A binder for this site has to cover a mostly helical surface on which aromatic and aliphatic side chains lie among charged groups and the exposed backbone of a loop. The chemical problem is to bury the nonpolar parts without leaving the polar ones short of partners. The target is gluconate 2-dehydrogenase subunit 3 from Arhodomonas aquaeolei, and the binder is a miniprotein of 71 residues. All structures and binding effects described here are computed predictions, not experimental findings.

Target sequence: MGLSRRELLVGLAWVALPLPMARVRAASPDIRRTLGAYVDTLLPADDFTPGASDLGVHEEVLAGHLGQGMPEALLRKGCRWLDHQAGGDFSRLTDGQRHRVVAWMAQANGSRGPRVFYDYVRRRAVTLYYAHPESWAGSPLTHTPQPRGYIDELMALEHGDV

Starting binder sequence: MELAEKLEILIKIFGARTGLSDEDIESLKKYAKKLLKRYKEEKPDEPSSKDKKRYERQIIIELIEEFLKFL

The predicted pose of the binder on its target:
């Protein structure tokens, strides 16, 4: 799930734009902390399943983009932008405040940088999160009774039965 | 837990959490069958534990990526 051509062009333009310098410093909050809070806003913990940062999803996203040029730059710009919206540190916002920022990003125009960052990181974070069995194995849905027709078909395919 | 069970559970969770149509759910179910056929054909006859985990993870990721097309 890479960046589309359109997403690359919008991302490049956005990465090139400055943020107000008084609020953004090279020593801003650790990107891992900001990205962790961001992915937890997308994929929060509930009573049965952990949040995305509990499973290290934010670290997997970051590690997968190191040395990748524009995708890494987009990730870093997005985290600086999140901190800027928060007055310095996105991770210090309340859950409701983070939700409102991310909800705005989700509804932003598709030709705007925050929307591209939202779409791209959501695809990566969702994929990585559900690839961890801990994200779903504790859910009550794993124990909901079902007619066995489809699962029996899958088991036959897995084991080679005809 | 068998791979087949993991795929079935993931489709159930996707349906419950996103409100996918019956047609979208059926498309995911068909796709999971294709993934399992490929998994059986492509895995070594006696894979190491590490190789088995890698093959299963790739199959799970492909199902999730297919699901994301419906969002």
């Amino acid at each position: 799930m890479g960046l589309s051509r359109r997403e690359l062009l919008v991302g490049l333009a956005w990465v090139a734009l400055p943020l107000p310098m008084a609020r953004v410093r090279a020593a801003s909050p650790d990107i891992r902390r900001t990205l962790g809070a961001y992915v937890d806003t997308l994929l929060p913990a509930d009573d049965f399943t952990p949040g995305a940062s509990d499973l290290g999803v934010h670290e997997e996203v970051l590690a997968g983009h190191l040395g990748q040029g524009m995708p890494e730059a987009l990730l870093r710009k997005g985290c600086r932008w999140l901190d800027h919206q928060a007055g310095g540190d996105f991770s210090r916002l309340t859950d409701g405040q983070r939700h409102r920022v991310v909800a705005w990003m989700a509804q932003a125009n598709g030709s705007r940088g925050p929307r591209v960052f939202y779409d791209y990181v959501r695809r990566r974070a969702v994929t990585l999160y559900y690839a961890h069995p801990e994200s779903w194995a504790g859910s009550p849905l794993t124990h909901t009774p079902q007619p066995r027709g489809y699962i029996d078909e899958l088991m036959a395919l897995e084991h080679g039965d005809v | 837990m068998e791979l087949a069970e993991k795929l079935e559970i993931l489709i159930k969770i996707f349906g419950a959490r996103t409100g996918l149509s019956d047609e979208d759910i059926e498309s995911l179910k068909k796709y999971a069958k294709k993934l399992l056929k490929r998994y059986k054909e492509e895995k070594p006859d006696e894979p190491s534990s590490k190789d088995k985990k890698r093959y299963e993870r790739q199959i799970i990721i492909e199902l999730i990526e297919e699901f994301l097309k419906f969002l």

The binder has three helices. Helix 1 runs past the target's Y130, W136, L141 and Y150, helix 2 meets Y150 through L157, and helix 3 lies along R123 through A131. Each candidate is compared with the baseline, the best design so far, and its mutations are carried forward only if it improves on that design.

The first candidate changes I to R at position 11, in helix 1, where the isoleucine only grazes the target's Y150. Predicted affinity falls sharply, and the complex cannot be modelled with confidence. So slight a contact hardly explains the loss. The isoleucine may help to hold the binder's own helices together, a job for which a charged side chain is poorly suited.

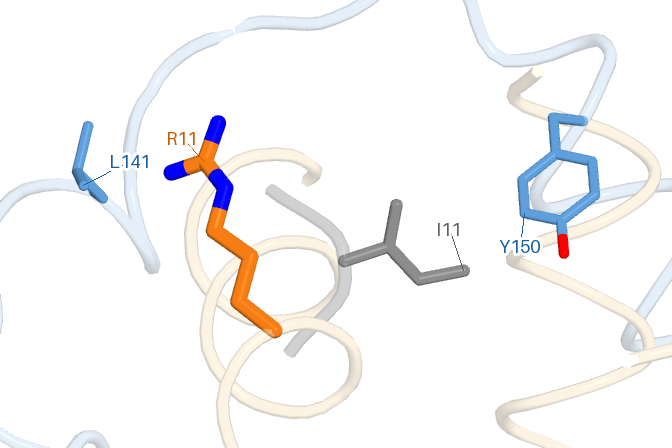
I to R at position 11, laid onto the baseline pose near target L141 and Y150, with the old side chain gray, the new one orange and target residues blue. In every panel, a dashed line is a polar contact in that particular model; the text counts only contacts that most of the models share.

The next candidate pairs E to I at position 5, in helix 1, with Y to F at position 39, in helix 2. The glutamate brushes the target's I151 and M155, and the tyrosine just reaches its E158. The pair is predicted to be very harmful, and no reliable binding geometry emerges. Both mutations remove polar groups, but neither the contacts nor the paired result shows which one matters.

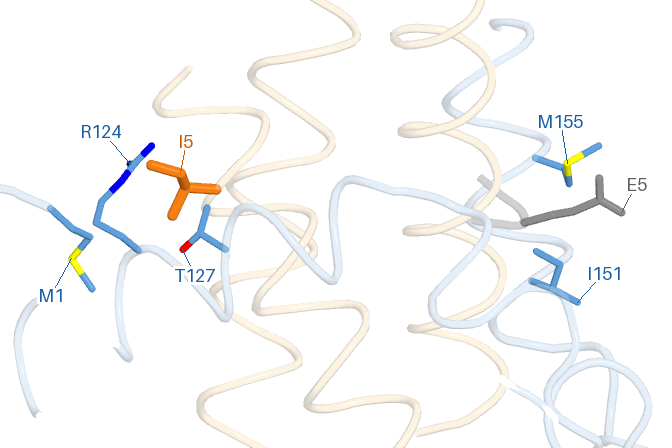
E to I at position 5, laid onto the baseline pose, with target residues including I151 and M155.

In helix 3, the binder's R57 forms a salt bridge with the target's E60. Changing R to A at position 57 is predicted to be deleterious and leaves the binding mode uncertain. Alanine has neither the charge nor the reach of arginine, so loss of the ion pair is a likely cause.

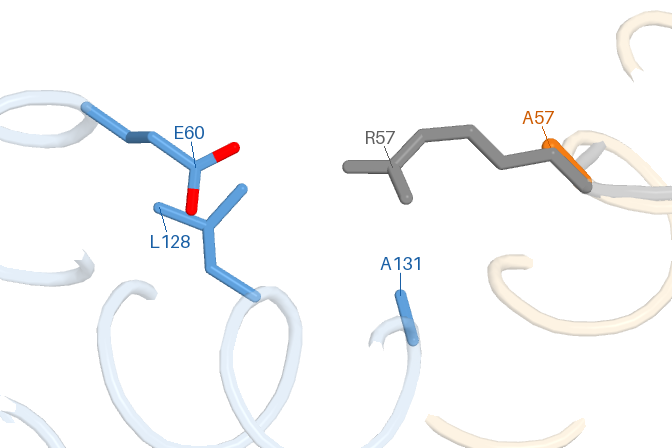
R to A at position 57, laid onto the baseline pose, with target E60, L128 and A131.

Another candidate combines I to S at position 11 with L to Y at position 71, the binder's C terminus. The old residues make only glancing contact with the target's Y150 and R122, respectively. Predicted affinity decreases, again without a dependable model of the complex. Serine would fit the idea that position 11 needs nonpolar bulk, although the tyrosine could also be responsible.

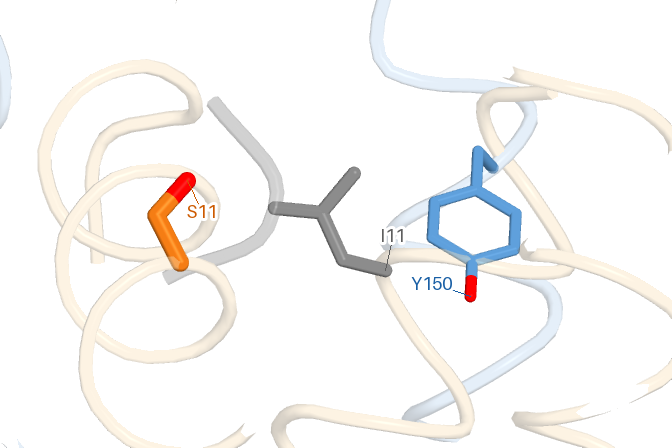
I to S at position 11, laid onto the baseline pose, with target Y150.

Near the end of helix 3, the binder's L68 rests against the target's M1, R123 and V126. Changing L to D at position 68 is predicted to be severely damaging, and the binder has no well-defined placement. A nearby arginine might seem to invite an acid, but the leucine probably uses the nonpolar part of that patch. Aspartate is short, costly to bury and a poorer helix former.

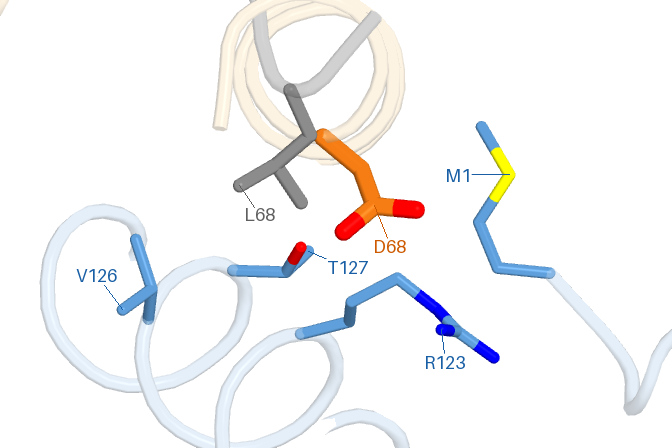
L to D at position 68, with target M1, R123, V126 and T127.

The next candidate changes E to Q at position 8, in helix 1, and I to V at position 64, in helix 3. The glutamate lies against the target's Y150 and I151, and the isoleucine against T127, Y130 and A131. Together the mutations are predicted to be beneficial, and both enter the baseline. The binder's Q8 keeps the old contacts and also touches and hydrogen bonds to the target's Q146. Its V64 trades the target's A131 for V126, while its L68 loses the target's M1. A neutral amide can donate a hydrogen bond and is cheaper to bury than a carboxylate, which may explain the gain, but the valine could contribute as well.

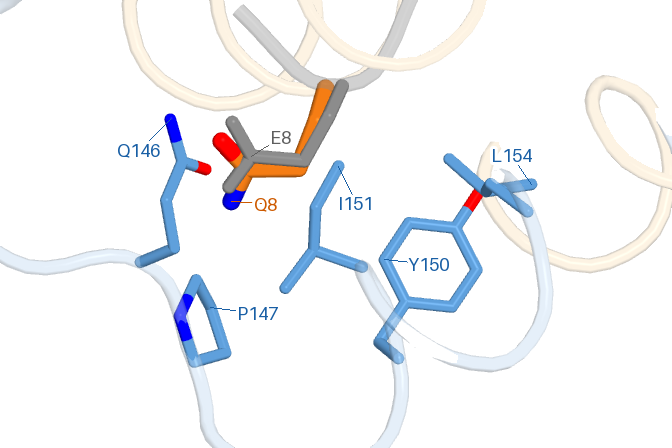
E to Q at position 8, with target residues including Q146, Y150 and I151.

In the N-terminal loop, the binder's E2 touches the target's M155 and sits close to the like charge of its E158. With E to R at position 2, predicted affinity falls. The arginine keeps M155, removes the like-charge pairing and adds packing and a hydrogen bond with the target's H159, so the contacts do not explain the result. One possibility is that an acid better suits the positive end of the helix dipole at the start of helix 1.

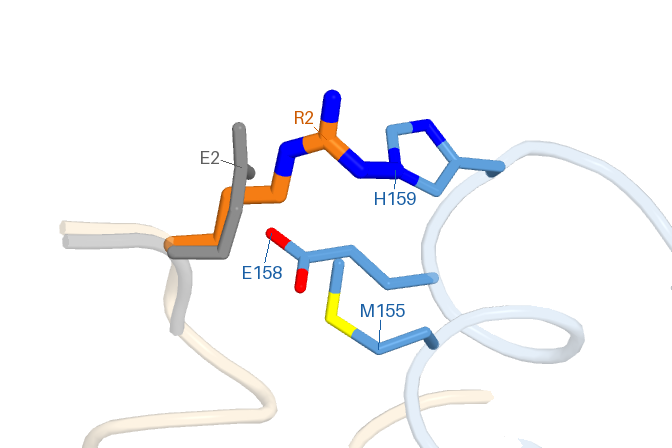
E to R at position 2, with target M155, E158 and H159.

A further candidate makes two mutations, L to R at position 36 in helix 2 and E to P at position 65 in helix 3. The leucine contacts the target's L154, and the glutamate the target's M1. The combination is predicted to be strongly deleterious and yields no trustworthy complex. Either mutation could be at fault, since arginine brings charge to a nonpolar contact and proline removes a backbone hydrogen bond within a helix.

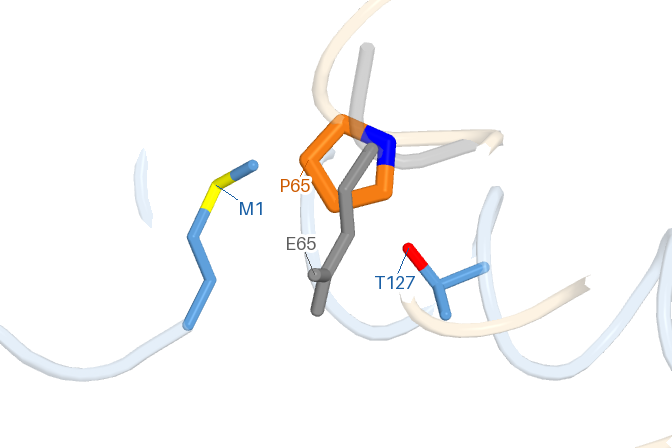
E to P at position 65, laid onto the baseline pose, with target M1 and T127.

The binder's A16, in helix 1, is only marginally in contact with the target's L141. Changing A to K at position 16 is predicted to be harmful. The lysine reaches the target's P140, and the binder's K12 and L36 pick up the target's Q146 and L157, respectively. However, K12 loses its hydrogen bonds to the backbone of the target's L141 and T144, and the binder's M1 leaves the target's W136. The longer side chain may shift helix 1 enough to exchange well-aligned hydrogen bonds for less valuable packing.

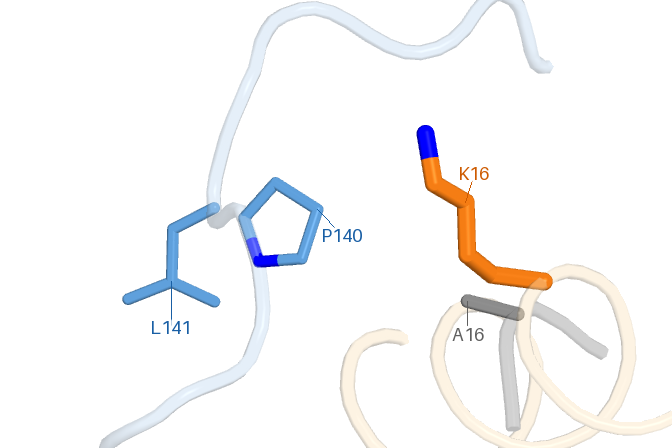
A to K at position 16, with target P140 and L141.

Next come F to W at position 14, in helix 1, and I to N at position 61, in helix 3. These residues lie against the target's Y130 and T127, respectively. Predicted affinity decreases steeply, and the model cannot settle on a binding mode. Tryptophan may be too large for its space, or asparagine too polar for its contact, and the two effects cannot be separated.

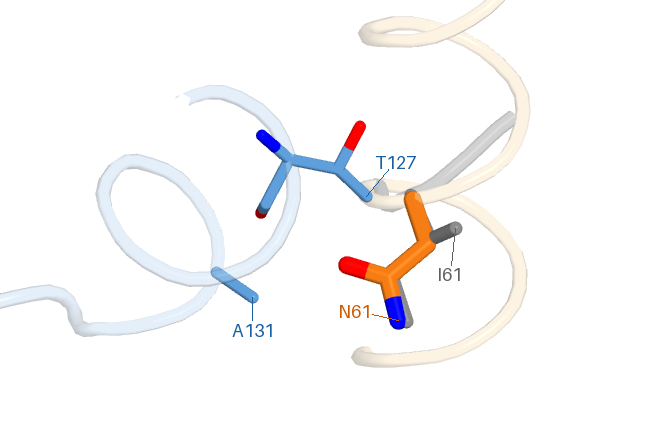
I to N at position 61, laid onto the baseline pose, with target T127 and A131.

Within helix 1, one candidate joins E to P at position 5 with I to F at position 11. The glutamate lightly touches the target's I151 and M155, and the isoleucine its Y150. This pair is predicted to be highly damaging. The proline meets the target's M155, and the phenylalanine just reaches L154. New contacts appear elsewhere, including a salt bridge from the binder's K29 to the target's E153. But the binder's E2 loses the target's M155, and its L10 loses both Y130 and W136. Either mutation may have reseated helix 1 at the expense of this aromatic packing.

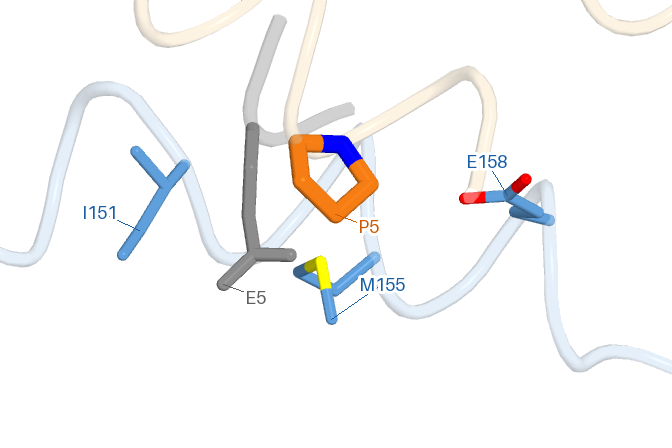
E to P at position 5, with target I151, M155 and E158.

The following candidate changes I to A at position 13 and L to A at position 71. The isoleucine, in helix 1, sits against the target's W136 and L141, whereas the terminal leucine scarcely meets R122. Predicted affinity falls a long way, with no credible placement of the binder. A cavity beside W136 is a plausible cause, although the mutation at position 13 is not tested alone.

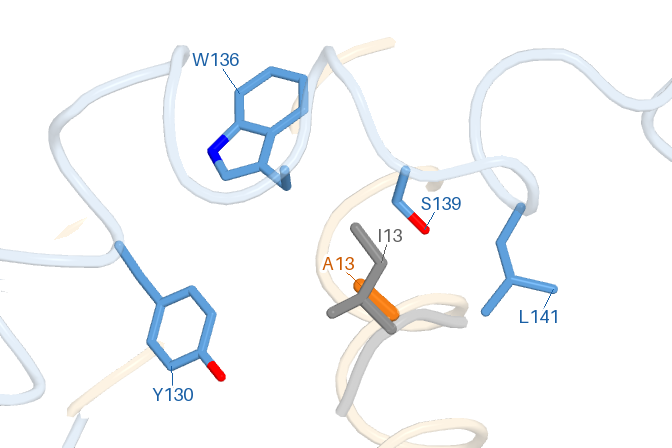
I to A at position 13, with target Y130, W136, S139 and L141.

At the start of helix 1, the binder's A4 nestles against the target's L154 and M155, and its backbone hydrogen bonds to E158. Changing A to S at position 4 is predicted to be deleterious. The serine keeps no steady contact with the target. Although the binder's I61 gains the target's A131, its K12 loses the hydrogen bonds to the backbone of L141 and T144, and its K29 loses a backbone hydrogen bond to Y150. A hydroxyl probably suits this nonpolar patch poorly, and the disturbance seems to spread along the interface.

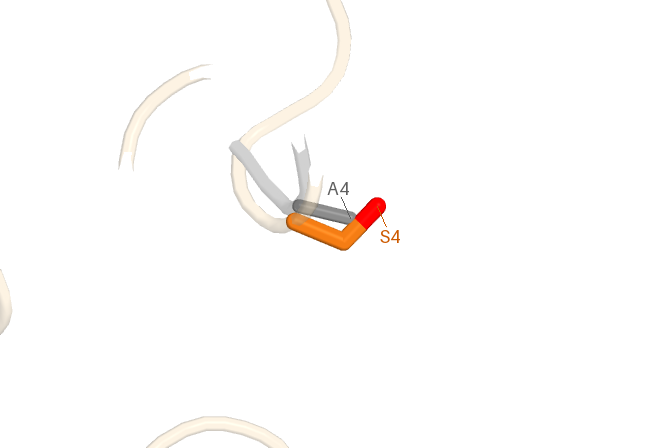
A to S at position 4, with the old binder laid onto the new pose and no target residue close enough to be drawn.

Another candidate changes R to N at position 57. In the present baseline, this arginine pairs with the target's E60, and it also lies against A131 and hydrogen bonds to that residue's backbone. The mutation is predicted to be very harmful, and the arrangement of the complex becomes uncertain. Asparagine is polar but, like alanine, short and uncharged, which suggests that the position needs reach, charge or both.

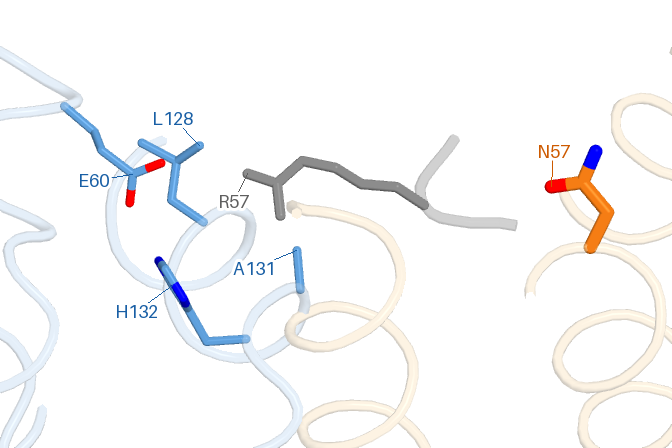
R to N at position 57, laid onto the baseline pose, with target E60, L128, A131 and H132.

The next pairs Q to E at position 8 with R to H at position 57. The glutamine hydrogen bonds to the target's Q146 and contacts Y150 and I151, while the arginine engages E60 and A131. Predicted affinity decreases greatly, and no convincing complex forms in the model. Histidine, being shorter and mostly neutral, is probably a poor stand-in for arginine. Since the other replacements at position 57 lower predicted affinity on their own, this result cannot establish the worth of the binder's Q8.

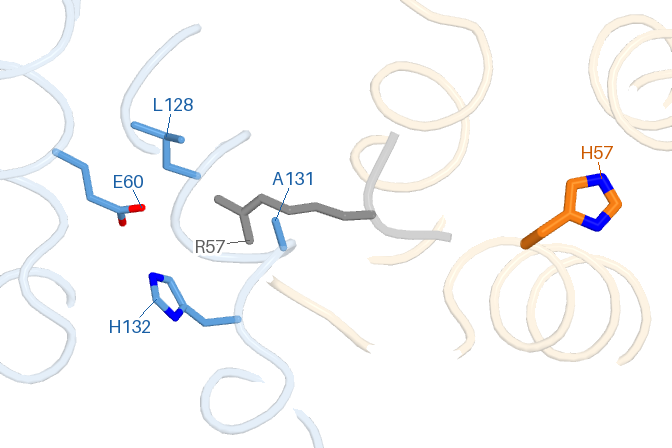
R to H at position 57, laid onto the baseline pose, with target E60, L128, A131 and H132.

In helix 1, the binder's K6 lies against the target's W136. Changing K to M at position 6 is predicted to be neutral, so the baseline keeps its lysine. Methionine preserves the W136 contact, and the binder's L68 regains the target's M1. The tryptophan apparently needs a long, flexible chain beside it, with or without a charge at the tip.

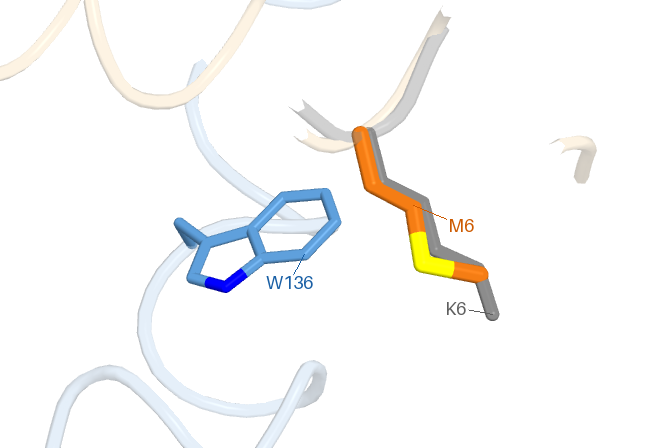
K to M at position 6, with target W136.

Another candidate carries K to Y at position 12 and I to S at position 61. The lysine hydrogen bonds to the backbone of the target's L141 and T144, and the isoleucine contacts T127. The pair is predicted to be damaging. The tyrosine lies against the target's L141, T144 and Q146 without those hydrogen bonds, and the serine only skims T127 and A131. The binder's V64 also loses the target's Y130, and its E65 loses the target's M1. Lost bonding to the loop and looser packing of helix 3 could each account for the decline.

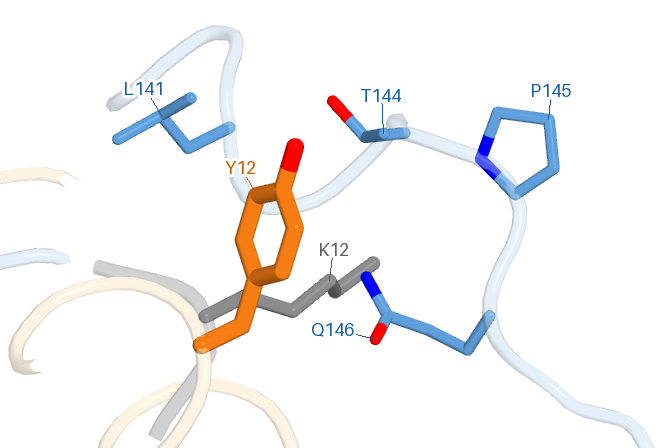
K to Y at position 12, with target L141, T144, P145 and Q146.

In helix 3, the binder's I60 makes only faint contact with the target's Y130 and A131. With I to L at position 60, predicted affinity rises substantially, and the leucine joins the baseline. It packs against the target's A131 and P133. In helix 1, the binder's K6 gains the target's P133, K12 adds a hydrogen bond to T144, and A16 settles against L141. Leucine has the same volume as isoleucine but branches farther from the backbone and favors a helix more. That shape probably fills the space better and lets helix 1 seat more closely.

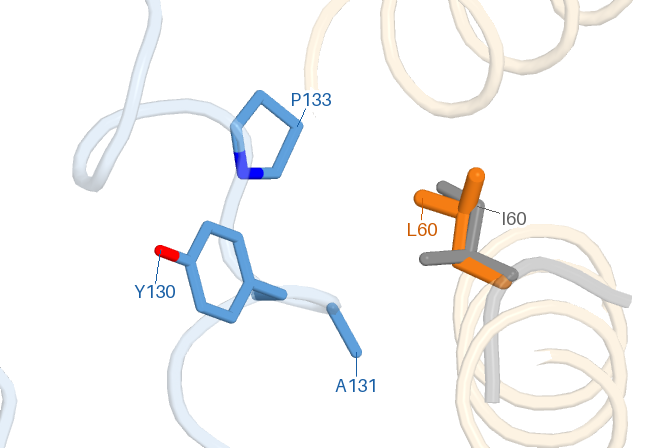
I to L at position 60, with target Y130, A131 and P133.

The best design overall therefore carries three mutations: E to Q at position 8, I to L at position 60 and I to V at position 64. Its predicted affinity is far above that of the starting design, and its interface is modelled with confidence.

Final binder sequence: MELAEKLQILIKIFGARTGLSDEDIESLKKYAKKLLKRYKEEKPDEPSSKDKKRYERQILIELVEEFLKFL

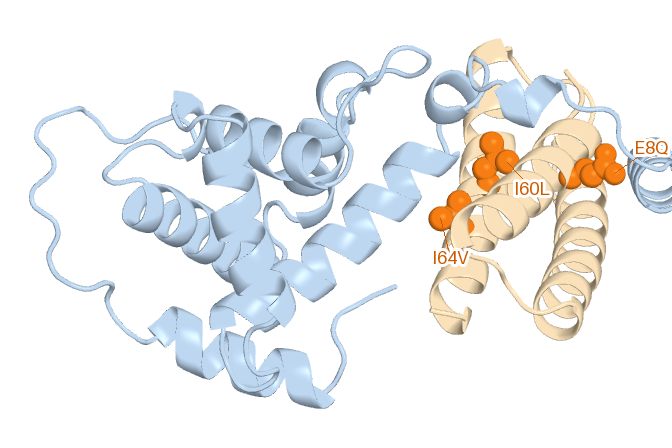
The whole final complex, with the target pale blue, the binder pale orange and the side chains that differ from the start as orange spheres.

For this target, the predictions favor closely fitted nonpolar side chains supported by a few well-placed polar ones. The clearest single-mutation evidence supports leucine at binder position 60 against the target's A131 and P133, leucine at 68 near R123, alanine at 4 against L154 and M155, and isoleucine at 11. The binder's L10, I13 and F14 cover the target's Y130 and W136, while I61 and V64 meet T127, although none of these is tested alone. Position 6 accepts either lysine or methionine beside W136.

Among polar residues, the predictions favor arginine at binder position 57 for the target's E60 and the backbone around A131. With less certainty, they favor lysine at 12 for the backbone of the target's L141 and T144, and glutamine at 8 for Q146. They disfavor shortening the binder's R57, putting polar or charged groups at 4, 11 or 68, and placing lysine at 16 or arginine at 2. Proline in the helices is also suspect, though it appears only in paired mutations. Above all, they favor keeping the existing packing and hydrogen bonds intact, since added contacts can accompany a fall in predicted affinity.